The target was a germin-like protein from a flowering plant. Its binding site lay mainly across a group of strands, where nonpolar side chains were bordered by polar and charged ones.

Target sequence: MVLVARQKQMSQKAWNYKQHSGVCGYKAGGLNPPHTHPHATEIVFVFVLEGQLDVGFITTANKLISQTINKGEIFVFPKGLVHYQKNNGDNPAAVISAFNSQLPGTVSIAATLFASTPTVPDDVLDKAFQIDTKLVDEIKINLAPKKS

Starting binder, a 75-residue minibinder: GNVLSEEVLSFDELFELILDFDPRYRPKREEYRELFREAFRLAEMDPDDPDFEDEVLDLTRDMSEFNEEVRRAAQ

Predicted starting complex, target first:
Amino acid sequence: MVLVARQKQMSQKAWNYKQHSGVCGYKAGGLNPPHTHPHATEIVFVFVLEGQLDVGFITTANKLISQTINKGEIFVFPKGLVHYQKNNGDNPAAVISAFNSQLPGTVSIAATLFASTPTVPDDVLDKAFQIDTKLVDEIKINLAPKKS
Amino acid sequence: GNVLSEEVLSFDELFELILDFDPRYRPKREEYRELFREAFRLAEMDPDDPDFEDEVLDLTRDMSEFNEEVRRAAQ
């Protein structure tokens, strides 16, 4: 299925939809790691035959609200909140993602903190995570962008 | 070829697209539509509303119960 963005005289509540295909991110064990969409709420619909997805978001009170959703089910990720999806099932999962803005934006938590250019100083991350510099540097190396 | 693309769809347009993935939901389409509409209502709700978490959990339970009913009916 192909979703095409069309910006034209739509109501403010018109939804912009993207197909999420679970190739690498949603094979068994696949993860869409913690991220935010600063400008849009996201609804995820699972449509693969025996697919399931573990999903969650974190409230402003640092509370995790999480659920396993199956084929035919949906889940809501509030605008701006940190959220993730992971396929802990044995079968592939695929989803449709719907956003209430054509420009949702995406902020990847791990990449922003550990793989930015220029890098966030080690001492900021040491103190923020209460870990030593050696571990921070290891995380930065592991998350560094691959050359393609 | 296929281009990764986005469409601006109304609620009803998206819902009809969803129904095309599995005809087993069609006999109960109005009930399914109301669950899907509730998800969209929650999407516009303030997540700091004290009722928000309970309403998300209620929708999840209702969705799961509906889905079991559909699976049972489809044989």

The binder began with three helices against this surface, covering target residues such as I43, F45, I74 and F75. All structures and effects on binding described here were computed, and none was measured. Each round was compared with the baseline, the best design up to that point.

Round 1 combined N2F, at a loop residue with no steady target contact, and M63S, which removed a third-helix methionine packed against the target's E73 and I74. The variant ranked far lower and was discarded. It could not be placed confidently on the target, so contacts offered no explanation.

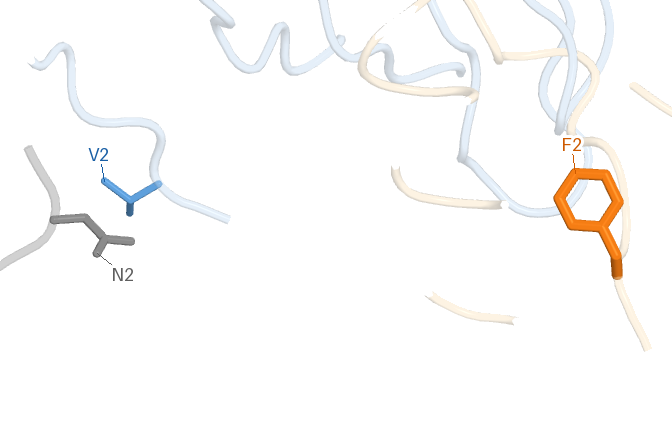
N2F near target V2, with the variant laid onto the earlier pose, the old side chain gray, the new one orange and target residues blue. Here and below, any dashes link polar atoms that lie close in one sampled model; the discussion ignores those that don't recur across predictions.

In round 2, E44D shortened a second-helix glutamate that hydrogen-bonded to the target's N100. The ranking hardly moved, and the baseline stayed. Aspartate, one carbon shorter, only grazed N100, which suggested that this bond was dispensable.

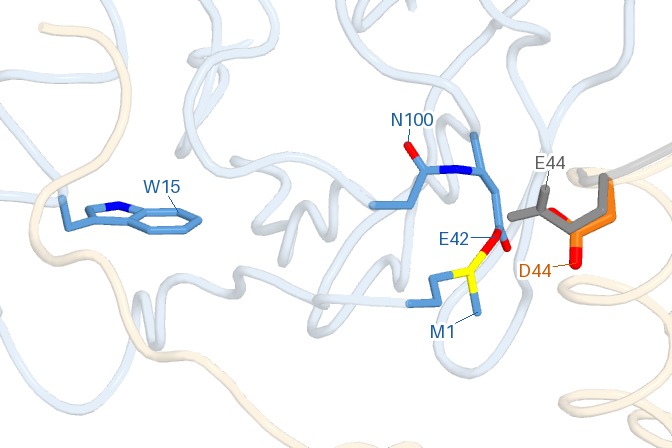
E44D with target M1, W15, E42 and N100.

Round 3 paired A43S with N67Y. In the second helix, A43 packed against target W15, T41 and I43 and made a backbone hydrogen bond to T41; in the third, N67 hydrogen-bonded to target E73 and the K71 backbone. The pair was expected to hurt binding and was dropped. Serine retained only the I43 contact, while tyrosine lay against E73 and bonded to the target's I74 backbone. Lost packing around the serine may have contributed.

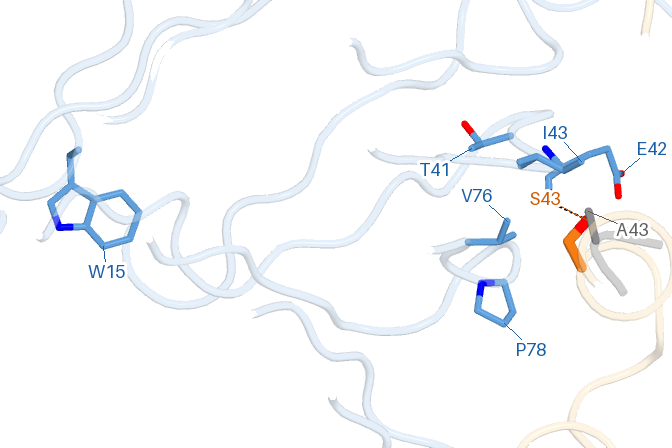
A43S among target W15, T41, I43 and V76.

Round 4 tested Y32M, removing a second-helix hydrogen bond to the backbone of target G72. The design ranked about level and was not kept. Methionine packed against target F45 in a shifted pose, perhaps making up with nonpolar contact for the missing bond.

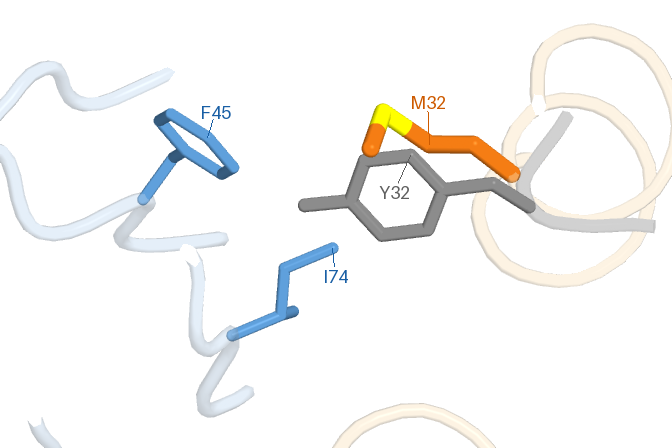
Y32M beside target F45 and I74, with the old binder laid onto the new pose.

Round 5 made the substitution T60H in the third helix, where threonine rested against target Q67. This was expected to help, and it became the baseline. Histidine packed against target F75 and hydrogen-bonded to the I74 backbone. Its longer, polar ring probably suited a spot offering both an aromatic neighbor and an accessible backbone, although the pose also shifted and contacts changed elsewhere.

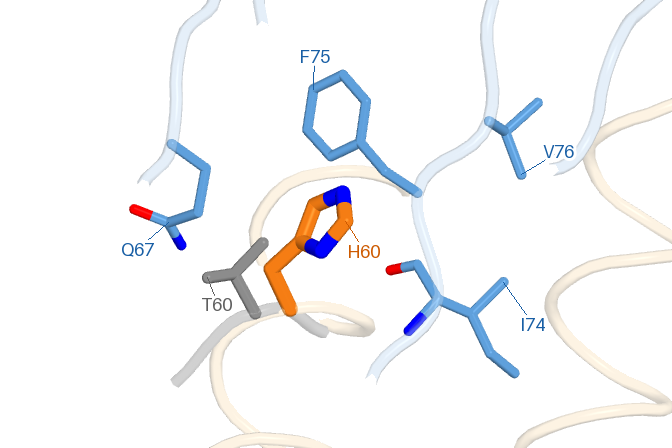
T60H with target Q67, I74, F75 and V76.

Round 6 applied A43S and N67Y to the new baseline, where A43 contacted target T41 and I43, and N67 still bonded to target K71 and E73. The variant ranked far lower and was set aside. Serine preserved the alanine's contacts, but tyrosine merely packed against K71. The lost hydrogen bonds, or the loss of packing by binder I18, F21 and F36, could have been responsible.

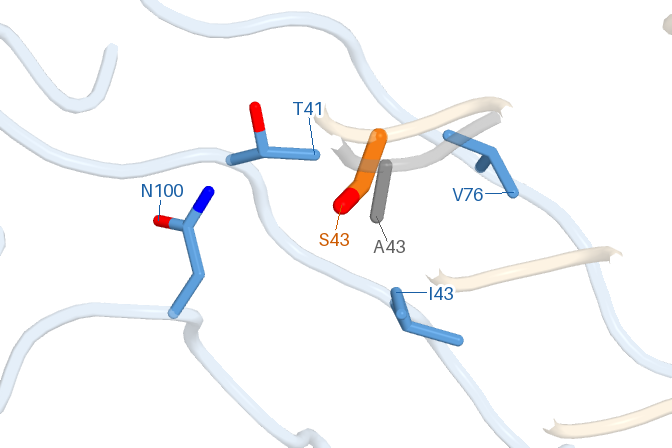
A43S with target T41, I43, V76 and N100.

In round 7, A43S, again beside target T41 and I43, was joined by S64A, at a third-helix serine that only brushed target E73. Little change in binding was expected, and the baseline held. S43 packed against T41 and hydrogen-bonded to target N100, while A64 grazed target Q67. Serine at 43 could thus be accommodated in some settings, possibly when it found a polar partner.

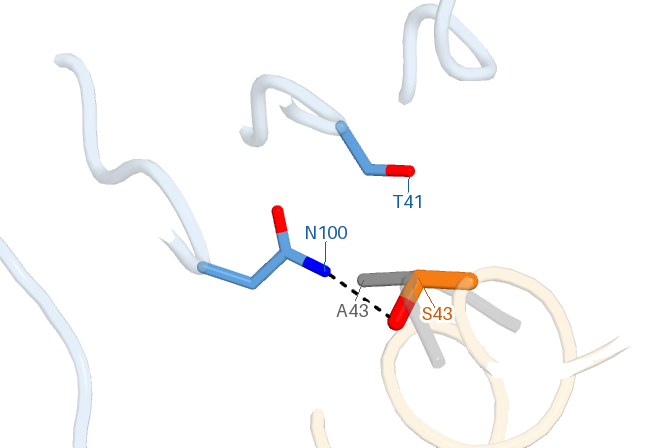
A43S beside target T41 and N100, with the old binder laid onto the new pose.

Round 8 combined V3F, at a loop valine that scarcely reached target Q7, with M63S, at the methionine on target E73 and I74. Together they ranked higher, and both were carried forward. F3 packed against target G22 and C24. S63 kept the methionine's neighbors and added a hydrogen bond to the I74 backbone. A small hydroxyl side chain plausibly fitted close to that strand, but the credit could not be divided between the substitutions.

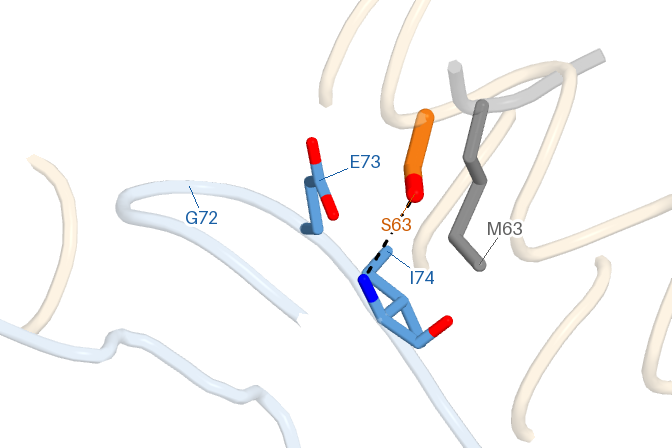
M63S against target G72, E73 and I74.

Round 9 brought D22I and F40T. Loop residue D22 formed a salt bridge with target K71, and F40, in the second helix, packed against target Q19 and I43. The result ranked about even and was not adopted. I22 packed against target F47 and K71, and T40 against target M1. New contacts in the shifted pose may have offset the loss of the salt bridge and the aromatic ring.

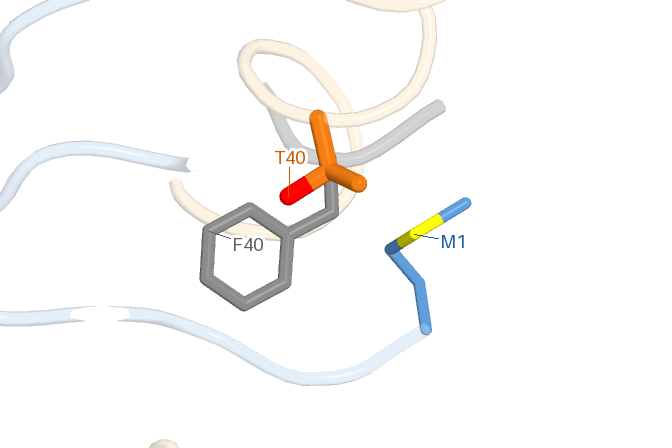
F40T near target M1, with the old binder laid onto the new pose.

Round 10 changed only A43, which packed against target T41 and I43 and made a backbone hydrogen bond to target N100. The substitution, A43R, was expected to hurt, so alanine stayed. Arginine lay against target E42, and its backbone bonded to target K79 instead. The long, charged side chain probably could not fit where the methyl group had, displacing the helix.

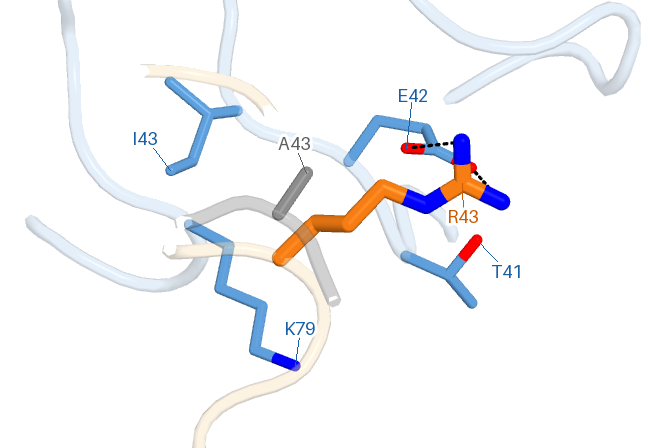
A43R with target T41, E42, I43 and K79, the old binder laid onto the new pose.

Round 11 paired two third-helix substitutions, F52L and N67Y. F52 packed against target V76 and P78, while N67 now touched target G72 and bonded to its backbone. The design ranked higher and became the baseline. Leucine kept the P78 contact, tyrosine lay against target K71 and G72, and binder F40, P47 and D48 gained packing on target W15, L81 and T60, respectively. The smaller leucine may have let the binder settle differently, though neither change was tested alone. N67Y had also appeared in two lower-ranked designs, so its surroundings seemed to matter.

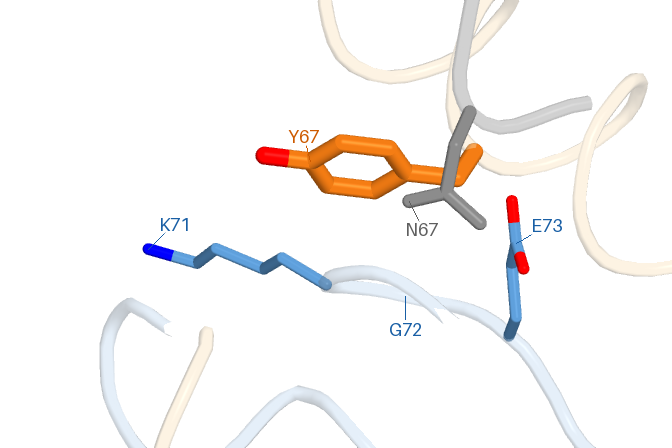
N67Y beside target K71, G72 and E73.

Round 12 tried F21Y with A43S. In the first helix, F21 packed against target V48 and I96, while A43 touched target T41 and made backbone hydrogen bonds to T41 and N100. The pair ranked lower and was not retained. Y21 moved to target L49 and E50, and S43 made a backbone bond to target K79. Both had left their former partners, suggesting a less favorable seating of the binder.

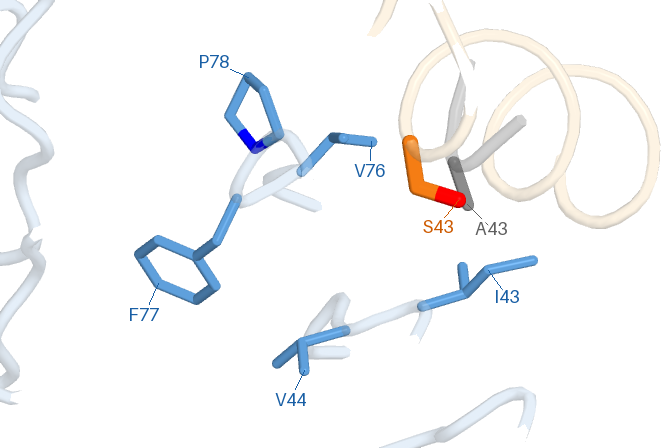
A43S with target I43, V44, V76 and P78, the old binder laid onto the new pose.

In round 13, F40L replaced the ring lying on target W15 and I43, and L59Y enlarged a third-helix leucine on target I74. These were expected to hurt binding, leaving the baseline in place. L40 touched target L3 and I43, and Y59 stayed on I74. Binder F21 and V56 lost contact with target I96 and V76, respectively. Since threonine at 40 had been tolerated earlier, the bulkier tyrosine was a plausible but unproven cause.

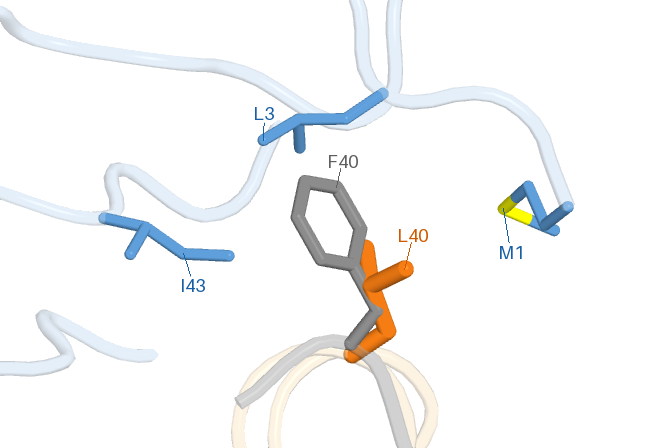
F40L with target M1, L3 and I43, the old binder laid onto the new pose.

Round 14 returned to F21Y, at the ring on target V48 and I96, and added Y25L, at a loop residue barely reaching target G72. No clear effect on binding was expected, and neither was kept. Y21 held both contacts and added target V23, while L25 had no steady partner. The tolerance of tyrosine here pointed toward A43S as the likelier burden in round 12.

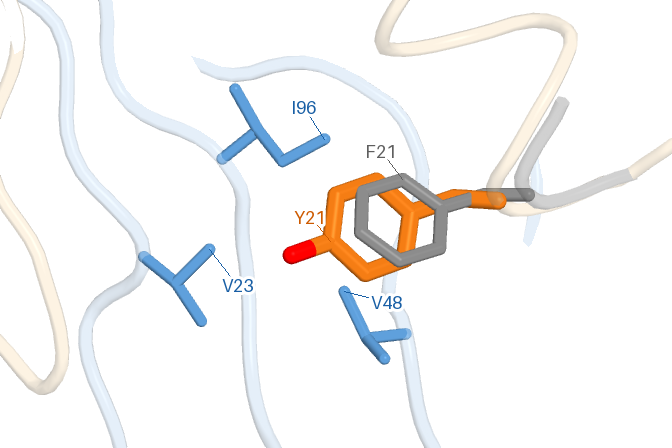
F21Y among target V23, V48 and I96.

Round 15 tested F3Y, at a loop position that by now had no steady target contact. Its rank was essentially unchanged, and phenylalanine remained. Tyrosine found no lasting partner either, so the contacts F3 made in round 8 were apparently not a fixed part of the interface.

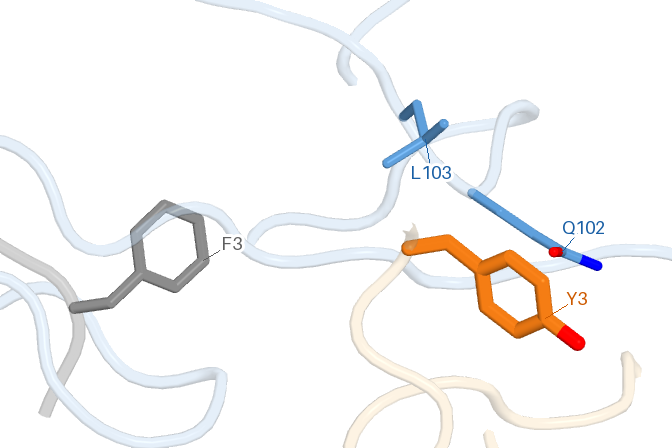
F3Y near target Q102 and L103, with the old binder laid onto the new pose.

Round 16 introduced L57R, replacing a third-helix leucine packed against target I65. It ranked neither clearly higher nor lower, and the baseline stood. Arginine hydrogen-bonded to the backbone of target S66, apparently an even trade of nonpolar for polar contact.

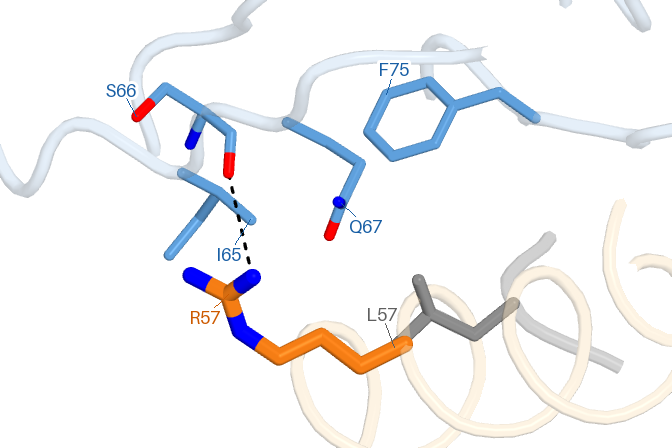
L57R with target I65, S66, Q67 and F75.

Round 17 combined L4V, at a strand residue without steady target contact, and F21Y, again on target V48 and I96. The pair was expected to make little difference and was not taken forward. V4 remained unengaged, and Y21 kept the I96 contact. As in the preceding three rounds, binder F40 left target W15 without evident cost, so that contact seemed optional.

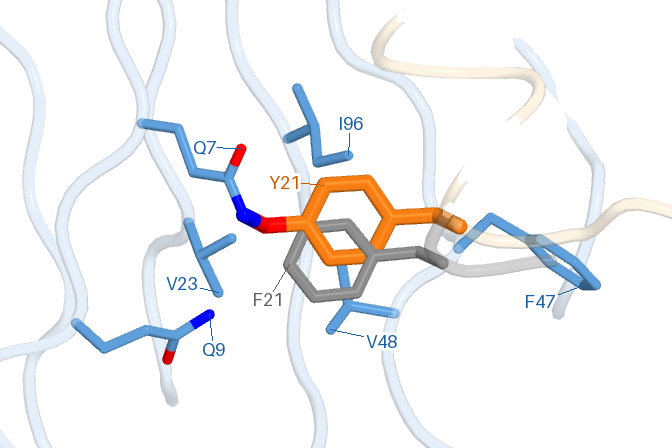
F21Y with target V23, F47, V48 and I96.

Round 18 enlarged two second-helix alanines through A39N and A43V. A39 packed against target I43, and A43 lay on target T41 with backbone bonds to T41 and N100. A lower ranking followed, and both alanines were retained. N39 only skimmed target I74, while V43 packed against T41, I43 and N100 but lost the N100 bond. Added bulk, or a polar amide beside nonpolar residues, may have spoiled the close fit.

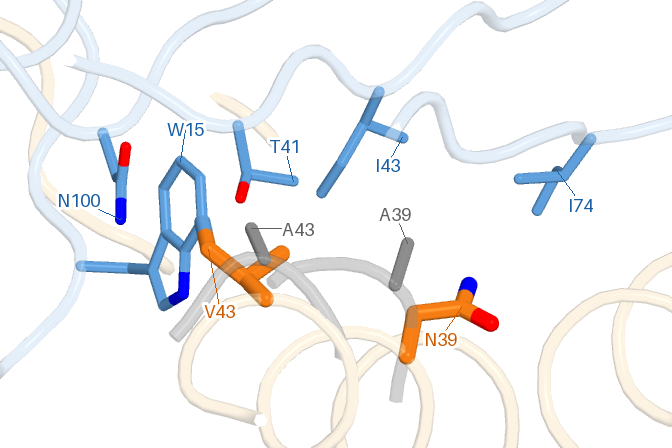
A39N and A43V with target W15, T41, I43, I74 and N100.

Round 19 joined E13D, at a first-helix residue with no steady target contact, to E53G. In the third helix, E53 packed against target K63 and I65 and formed a salt bridge with K63. The variant ranked far lower and was discarded. No reliable pose emerged. Glycine removed the salt bridge and tends to destabilize helices, making it the likelier cause, although E13D was not tested separately.

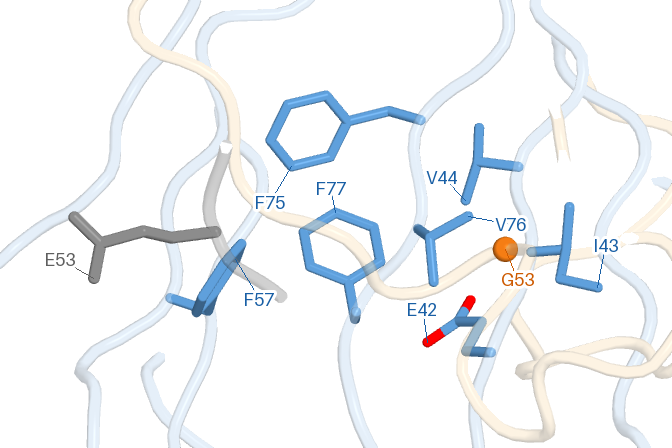
E53G with target F57, F75, V76 and F77, the variant laid onto the earlier pose.

The best design was the baseline from round 11, carrying V3F, F52L, T60H, M63S and N67Y. It ranked far higher than the start, and its interface was predicted with confidence.

Final binder: GNFLSEEVLSFDELFELILDFDPRYRPKREEYRELFREAFRLAEMDPDDPDLEDEVLDLHRDSSEFYEEVRRAAQ

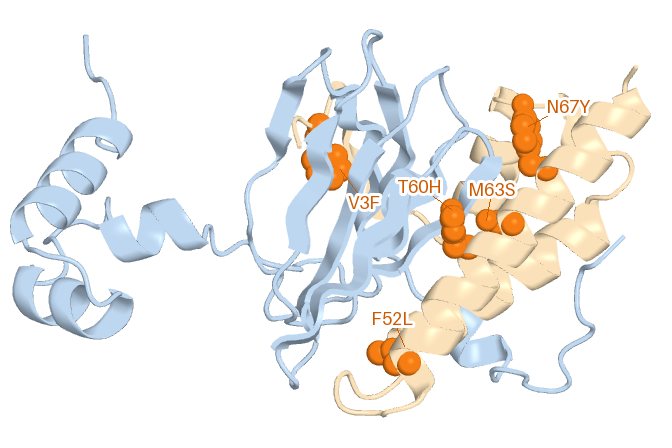
The final complex, with the target pale blue, the binder pale orange and side chains that differ from the start as orange spheres.

The predictions favored a binder whose third helix followed target residues 71 to 78 closely. The clearest gain came from histidine at binder position 60, which finally packed against target Q67, I69 and F75 and hydrogen-bonded to E73. Small hydroxyl side chains at binder positions 63 and 64 bonded to the target's I74 backbone and E73. Leucine at 52 and tyrosine at 67 were favored as a pair, on target P78 and K71, respectively.

Nonpolar binder residues supplied much of the remaining interface: I18 and F36 on target F45, V56 and L59 on target I74 to V76, and an aromatic ring at 21, either phenylalanine or tyrosine, on target I96. The models also favored keeping small alanines at binder positions 39 and 43, beside target I43 and T41, and glutamate at 53, opposite target K63. Binder positions 32, 44 and 57 were more forgiving. The main thing to avoid was a long, charged side chain at 43. On the less certain evidence of paired substitutions, the predictions also disfavored serine or valine there, asparagine at 39, tyrosine at 59 and glycine at 53.